# Mutational analysis of a minibinder against cytokinin riboside 5'-monophosphate phosphoribohydrolase

The target is a cytokinin riboside 5'-monophosphate phosphoribohydrolase from Actinomycetota, or possibly one domain of it.

Target sequence: MRIAVYCSASSSIDQKYLDLAFDIGVAIANVGADLVWGGGQISMMGAAAKGARERGAKTFGVIPEKLVTVEFEDPEATEMFIVSNMRTRKAKIEELADAFIMLPGGIGTLEEFFEIWVGRKLGYHSKPVVVCDPYGTFALLRSALDYLSDEEFIGANPNELVAWCSDIPSTILACTK

Starting binder, 63 residues: QDDEEEDEEMLEDLEEMIEKMMQILEDREKQGLEGSEMYKLLKILFEILQRLYDEIEEEAANQ

The two are predicted to dock like this:
Amino acid sequence: MRIAVYCSASSSIDQKYLDLAFDIGVAIANVGADLVWGGGQISMMGAAAKGARERGAKTFGVIPEKLVTVEFEDPEATEMFIVSNMRTRKAKIEELADAFIMLPGGIGTLEEFFEIWVGRKLGYHSKPVVVCDPYGTFALLRSALDYLSDEEFIGANPNELVAWCSDIPSTILACTK
Amino acid sequence: QDDEEEDEEMLEDLEEMIEKMMQILEDREKQGLEGSEMYKLLKILFEILQRLYDEIEEEAANQ
């Protein structure tokens, strides 16, 4: 089983988010799953990969050619998929993963997550879509997605599309059910 | 179905979502809510949805 993690690449981020990413990586490994991520060593990406690898998980990275030097491609990845652009990065992560976790992050994290959410909303996949938000950072996003998940859009009840979790154990449980 | 038919179905579904989101944004504009954090977030999500549409449309045109 492979679990994707969407998280920040920002160099100016509070340590608690780095710790969260590391602990998510550890938790993925502890349930016998493997990590799929952006393939970089910076910020939360590096922390998630380190946590997973330290507990024996495989790490599957997906990084665009133009970002190899910017995000510092991880040489310790079990496998690295170098792709042509951000669109193909997102598609490859979706192909590789059986479940998706969003951690607090910036606009790029939101873009990646929203596309996965749209795909599930429209019925193009049925993989678990999970938010791990112990700090309430995404309260407004949750409200926006619930609002947009009007039953008149094609799809299921909004509460069945995303698992909103406030801690790591519930996050991992939502990915593995 | 093959990839071309799936792309066309997804484009139709995305068009419907885009139209619904335009109505939502317009209604909030009429209420004077353009300054609210909810409106700003919905507008960002709308722009992401449009970009996704354009990417799929471009891929379909290149087939």
């Amino acid at each position: 089983m492979r679990i994707a993690v969407y998280c920040s690449a920002s160099s100016s981020i509070d340590q608690k988010y780095l710790d969260l990413a590391f602990d998510i990586g550890v938790a993925i490994a502890n349930v016998g799953a493997d990590l799929v991520w952006g393939g970089g060593q910076i910020s939360m990406m590096g922390a998630a990969a380190k946590g997973a690898r330290e507990r024996g998980a495989k790490t599957f990275g997906v990084i665009p050619e133009k970002l190899v030097t910017v995000e510092f491609e991880d040489p310790e990845a079990t496998e690295m998929f170098i792709v042509s652009n951000m669109r193909t990065r997102k598609a490859k992560i979706e192909e590789l993963a059986d479940a998706f976790i969003m951690l607090p992050g910036g606009i790029g994290t939101l873009e990646e997550f929203f596309e996965i959410w749209v795909g599930r909303k429209l019925g193009y996949h049925s993989k678990p879509v999970v938010v791990c938000d112990p700090y309430g950072t995404f309260a407004l996003l949750r409200s926006a997605l619930d609002y947009l998940s009007d039953e008149e859009f094609i799809g299921a009840n909004p509460n069945e599309l995303v698992a909103w979790c406030s801690d790591i154990p519930s996050t991992i449980l939502a990915c593995t059910k | 179905q093959d990839d071309e038919e799936e792309d066309e179905e997804m484009l139709e579904d995305l068009e419907e979502m885009i139209e619904k989101m335009m109505q939502i944004l317009e209604d909030r504009e009429k209420q004077g809510l353009e300054g609210s954090e909810m409106y700003k977030l919905l507008k960002i999500l709308f722009e992401i949805l449009q970009r996704l549409y354009d990417e799929i449309e471009e891929e379909a045109a290149n087939q």

The site is mostly helical. It includes the hydrophobic target residues Ile107, Leu110, Phe114, Trp117, Val118, Leu122, Leu140, Leu141, Ala144, Tyr147 and Leu148, the charged Arg87, Glu111, Glu115, Lys121 and Glu151, and a loop bearing Tyr124. The binder meets it with two helices.

No binder described here has been made or assayed; all structures and outcomes are computed. Each candidate is built on, and compared with, the best design so far, called the baseline.

## 1. D27R

Binder Asp27, in helix 1, has no lasting contact with the target. The candidate's predicted affinity is higher than that of the starting design, and it becomes the baseline. Arg27 forms a salt bridge with target Glu151, so a longer, positive side chain probably suits this acidic edge.

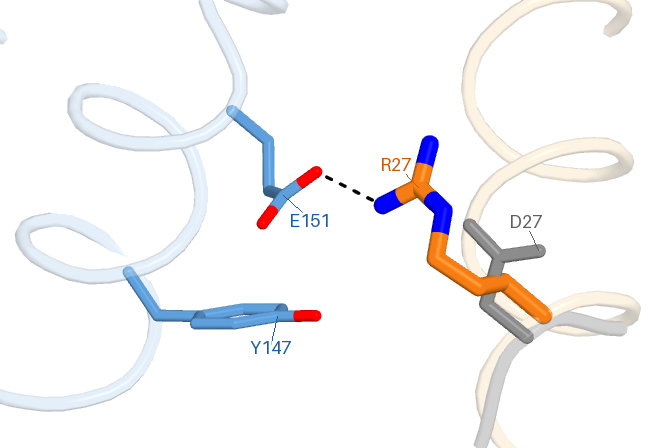
D27R beside target Tyr147 and Glu151, with the old side chain gray, the new one orange and target residues blue. The close-ups each come from a single predicted structure, whose polar contacts are dashed; the description keeps to bonds found in a majority of the models.

## 2. I44L+I48V

In binder helix 2, Ile44 only grazes target Ile107 and Leu110, while Ile48 rests against Glu111 and Phe114. The pair is predicted to bind more tightly and is carried forward. Leu44 lies against target Ile107, Leu110, Glu111 and Phe114, and Val48 adds Glu115 to its partners. Leucine branches farther from the backbone than isoleucine and may fill this patch better, although neither mutation is examined alone.

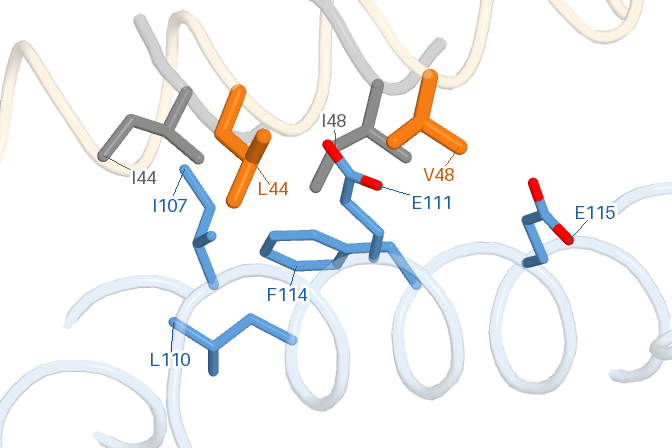
I44L+I48V with target Ile107, Leu110, Glu111, Phe114 and Glu115.

## 3. M17Y+E59Q

Binder Met17, in helix 1, contacts target Val118, Leu122, Phe153 and Ile154; Glu59, in helix 2, forms a salt bridge with target Arg87. Together the mutations sharply lower modelled affinity, and both are dropped. The candidate cannot be placed reliably on the target. A rigid ring may fit poorly where methionine can bend, and the lost charge may also matter.

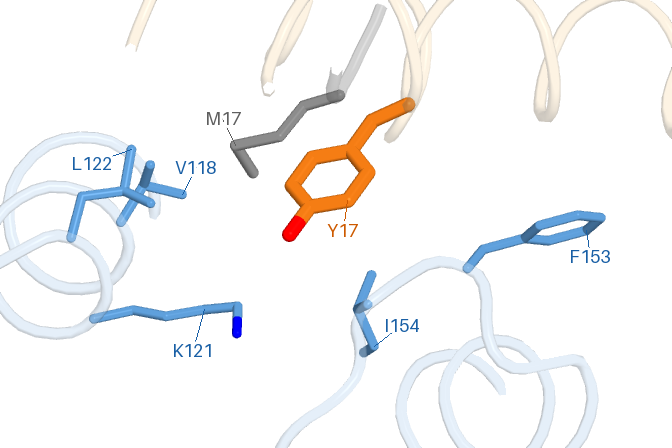
M17Y with target Val118, Lys121, Leu122, Phe153 and Ile154.

## 4. M10Q

Binder Met10, in helix 1, lies against target Tyr124 and makes a backbone hydrogen bond to it. Predicted binding is judged far worse, so the baseline stands. No dependable binding geometry emerges. In this background, a polar amide may weaken a hydrophobic anchor that helix 1 needs.

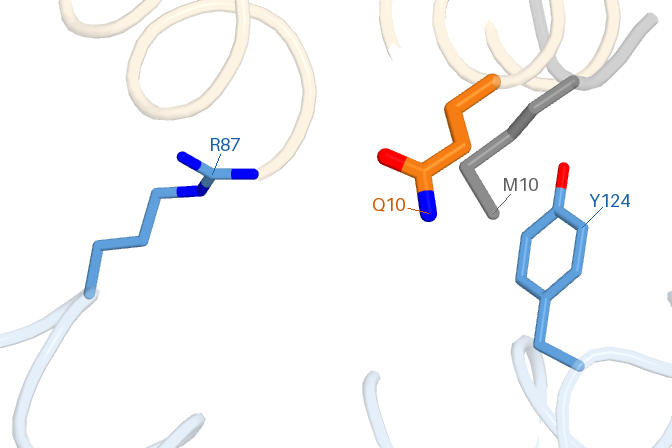
M10Q with target Arg87 and Tyr124.

## 5. M10Q+L42F+L45Y

The mutation of binder Met10, beside target Tyr124, now accompanies two in helix 2, where Leu42 touches target Tyr147 and Leu148, and Leu45 touches Phe114 and Trp117. This candidate binds better, by prediction, and all three mutations are kept.

Phe42 adds target Ala144 to its contacts, and Tyr45 spans Phe114, Trp117, Val118 and Leu148. Gln10 still touches target Tyr124, without the hydrogen bond. Since M10Q alone is unfavorable, the gain probably comes from one or both aromatic rings filling the hydrophobic center.

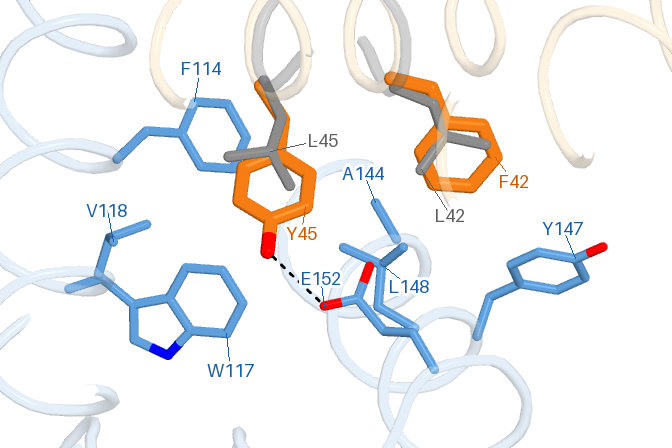
L42F+L45Y with target Phe114, Trp117, Val118, Ala144, Tyr147 and Leu148.

## 6. E37D+Y45L

Binder Glu37, in helix 2, touches target Leu140, and Tyr45 covers the center around target Phe114. The mutations are expected to lower affinity greatly and are discarded. The binder's position becomes uncertain. Restoring Leu45 may remove packing that a design with Gln10 depends on, though the shorter Asp37 could contribute.

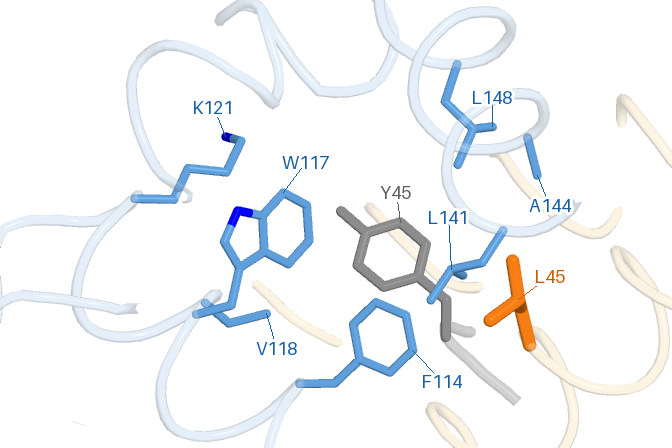
Y45L amid target residues including Phe114, Trp117, Val118 and Leu148.

## 7. F42W+Y45V

Binder Phe42 sits against target Ala144, Tyr147 and Leu148, next to the patch under binder Tyr45. Computed affinity is far below that of the baseline, which is retained. With no trustworthy model of the complex, the cause is unclear: valine may leave a cavity, tryptophan may be too bulky, or both.

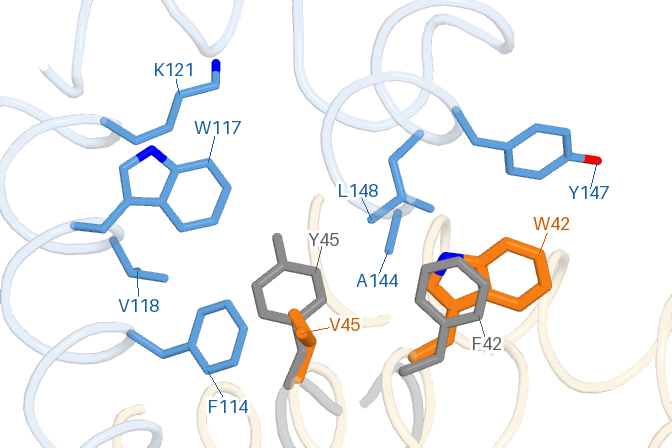
F42W+Y45V with target Phe114, Trp117, Val118, Ala144, Tyr147 and Leu148.

## 8. E9R

Binder Glu9, in helix 1, makes no persistent target contact in the baseline. The charge reversal is predicted to leave binding essentially indistinguishable and is not adopted. Arg9 also finds no partner, which probably explains why charge matters little here.

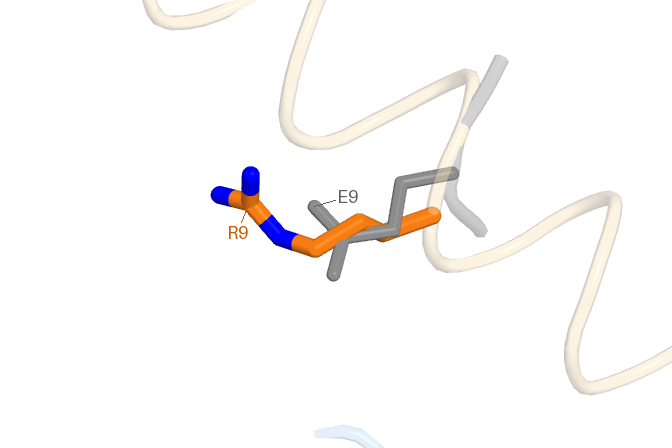
E9R, with no target residue near enough to be drawn.

## 9. L52M+I56A

Late in binder helix 2, Leu52 contacts target Val118 and Ile56 contacts target Tyr124. The pair raises predicted affinity and enters the baseline. Met52 reaches target Glu115, Val118 and Tyr124, whereas Ala56 makes no stable contact. Elsewhere, binder Met17 gains contact with target Val118, and binder Arg51 loses a salt bridge to Glu115. Flexible methionine may cover the surface that both old residues shared, but the two effects cannot be separated.

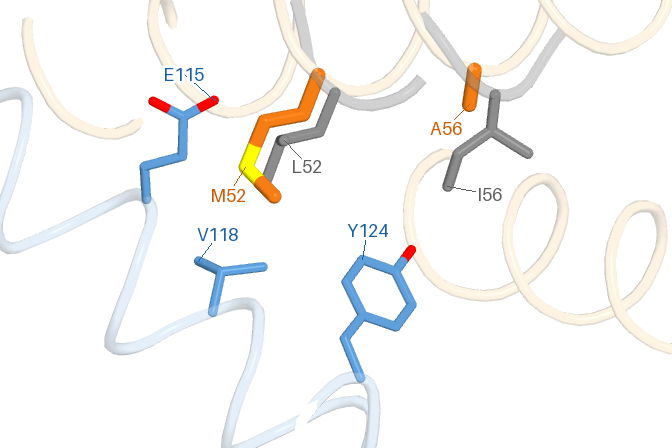
L52M+I56A with target Glu115, Val118 and Tyr124.

## 10. L44M+Y45K

Binder Leu44 covers target Ile107, Leu110, Glu111 and Phe114, and Tyr45 occupies the adjacent hydrophobic center. Modelled binding is judged much worse, and neither mutation is kept. The complex has no well-defined arrangement. Burying a lysine charge among nonpolar residues is a likely cost, while the role of Met44 is unresolved.

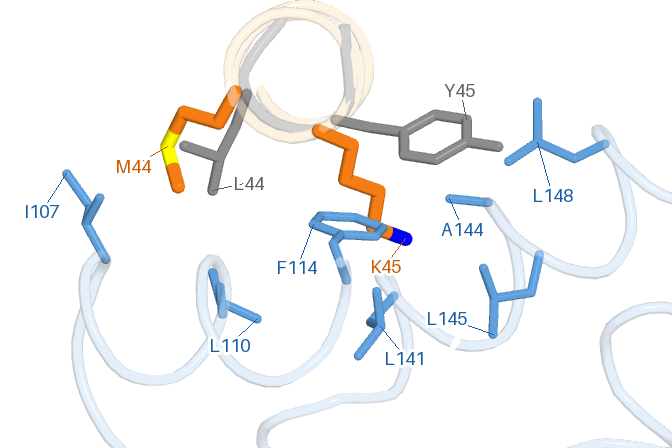
L44M+Y45K overlaid on the baseline complex, near target Ile107, Leu110, Phe114, Leu141 and Leu148.

## 11. D13E+D54A

Binder Asp13, in helix 1, touches target Leu122; Asp54, in helix 2, has no regular target partner. The candidate binds about equally, by prediction, and the baseline is unchanged. The longer Glu13 keeps Leu122 and forms a salt bridge with target Lys121, but binder Met17 loses Leu122, so gain and loss may cancel. Ala54 stays off the interface.

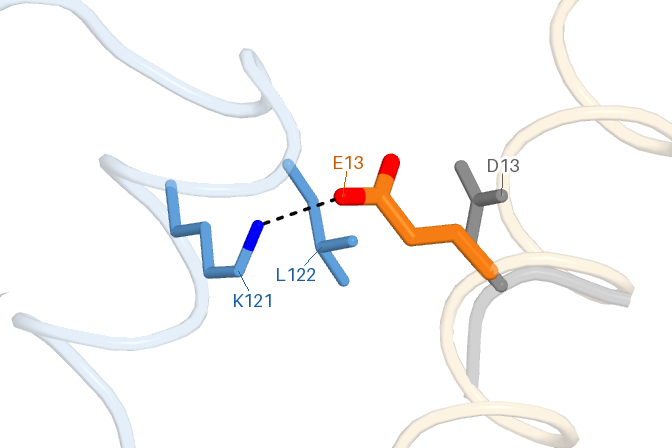
D13E with target Lys121 and Leu122.

## 12. D13E+S36T+E47Q

Binder Asp13 lies beside target Leu122, while Ser36 in the binder's loop and Glu47 in helix 2 lack consistent target contacts. These mutations are expected to leave affinity roughly intact and are not carried forward. Glu13 again pairs with target Lys121 as binder Met17 loses Leu122. Thr36 and Gln47 remain unengaged, which probably accounts for the similar result.

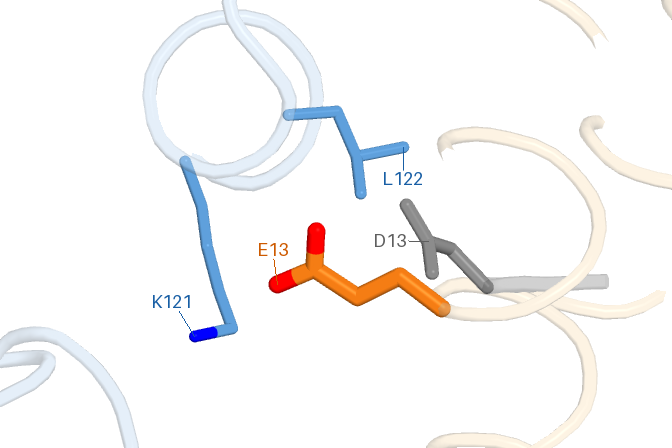
D13E beside target Lys121 and Leu122.

## 13. E8K+D13E

Binder Glu8, in helix 1, does not engage the target, and Asp13 contacts target Leu122. Predicted affinity appears about the same, so the baseline stays. Lys8 gains no partner, and Glu13 touches Leu122 without bridging to Lys121. Binder Met17 loses Leu122, and binder Lys20 loses its salt bridge to target Glu151. The contacts do not explain why these losses are tolerated.

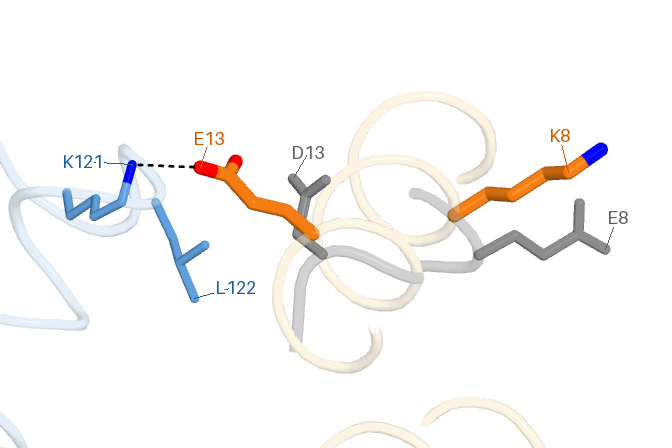
E8K+D13E with target Lys121 and Leu122.

## 14. E37D+Y45F

Binder Glu37 now only brushes target Leu140, while Tyr45 contacts Phe114, Trp117, Val118 and Leu148. Binding is predicted to be much looser, and the candidate is set aside.

Phe45 keeps the tyrosine's partners and adds target Phe153, and Asp37 still skims Leu140. In helix 1, binder Lys20 and Met21 gain target Phe153, while Lys20 and Ile24 lose Glu151, salt bridge included. The tyrosine hydroxyl may help maintain the baseline arrangement. However, both candidates containing E37D fare poorly, so the loss cannot be assigned to Y45F alone.

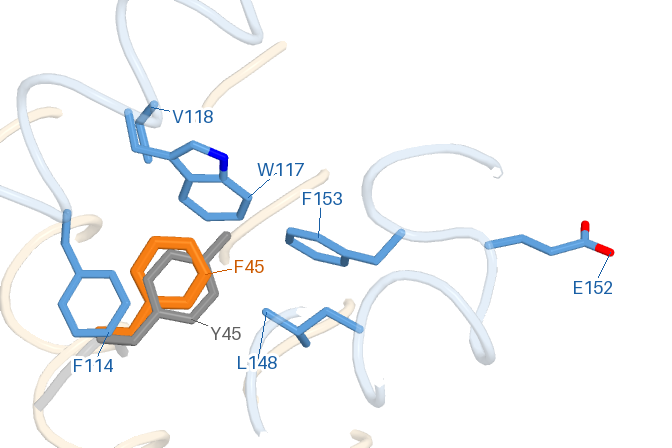
Y45F with target Phe114, Trp117, Val118, Leu148, Glu152 and Phe153.

## 15. M17F

Binder Met17 nestles against target Val118, Lys121 and Leu122. The mutation greatly lowers computed affinity and is rejected. No reliable placement is found. Because phenylalanine is also hydrophobic, shape is the likely problem, consistent with the result for the candidate containing Tyr17.

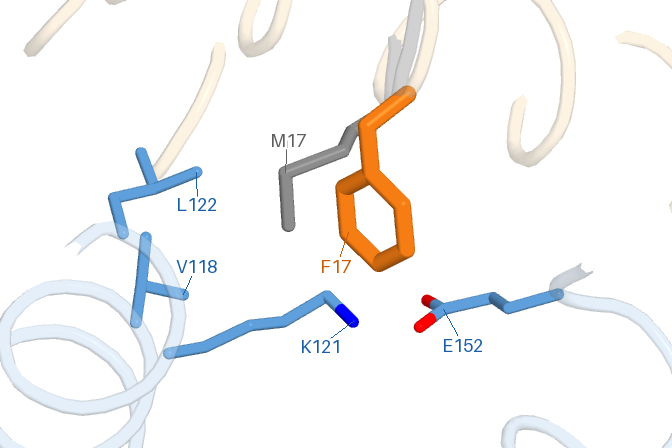
M17F overlaid on the baseline complex, with target Val118, Lys121, Leu122 and Glu152.

## 16. R28N+E37R+L44A

Binder Arg28, in helix 1, and Glu37 make marginal contact with target Tyr147 and Leu140, respectively; Leu44 rests on Ile107, Leu110, Glu111 and Phe114. Predicted binding is judged far worse, and the baseline holds. The new contacts cannot be established. Truncating Leu44 plausibly leaves a hydrophobic patch uncovered, although the other mutations may share responsibility.

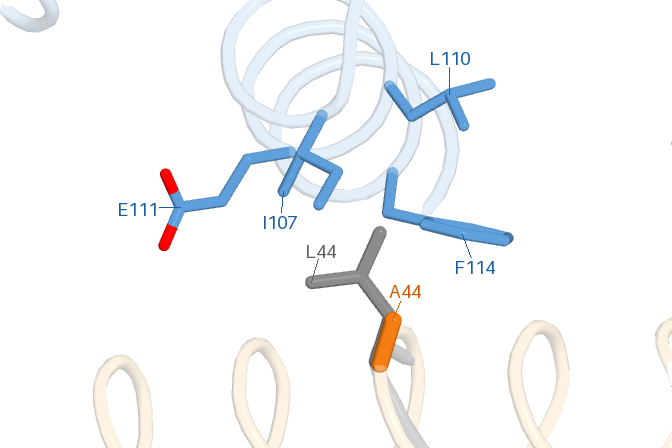
L44A overlaid on the baseline complex, with target Ile107, Leu110, Glu111 and Phe114.

## Final design and target preferences

Candidate 9 is the best overall, with predicted binding far better than that of the starting design. It carries M10Q+D27R+L42F+I44L+L45Y+I48V+L52M+I56A.

Final sequence: QDDEEEDEEQLEDLEEMIEKMMQILERREKQGLEGSEMYKLFKLYFEVLQRMYDEAEEEAANQ

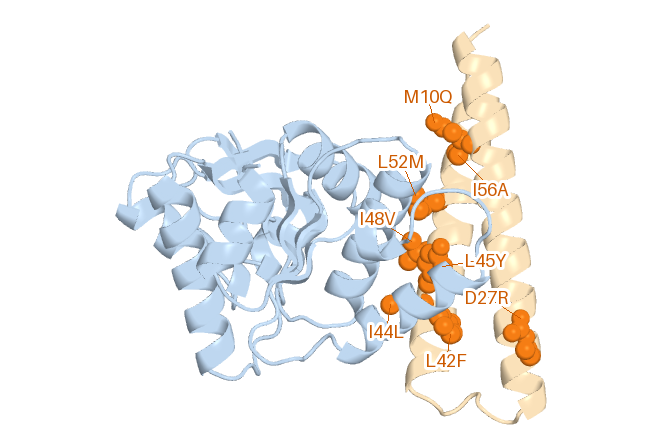
The final complex, with the target pale blue, the binder pale orange and side chains that differ from the start as orange spheres.

The predictions favor a continuous hydrophobic face on binder helix 2. Its center is aromatic, with Tyr45 over target Phe114, Trp117 and Val118, and Phe42 over Ala144, Tyr147 and Leu148. Binder Met38, Leu41, Leu44, Val48 and Met52 surround these rings with nonaromatic, nonpolar side chains. Several of these residues arrive together, so the support is for their combination.

On binder helix 1, the predictions favor flexible methionine at position 17 and arginine at 27, which joins Lys20 opposite target Glu151. Toward the binder's C terminus, Arg51 and Glu58 complement target Glu111 and Arg87.

The models argue against aromatic rings at binder position 17 and against Gln10 without the Phe42 and Tyr45 pair. Every candidate that replaces Tyr45 or Leu44 is also strongly disfavored, though always alongside other mutations. The changes examined at binder positions 8, 9, 13, 36, 47 and 54 offer no clear predicted benefit.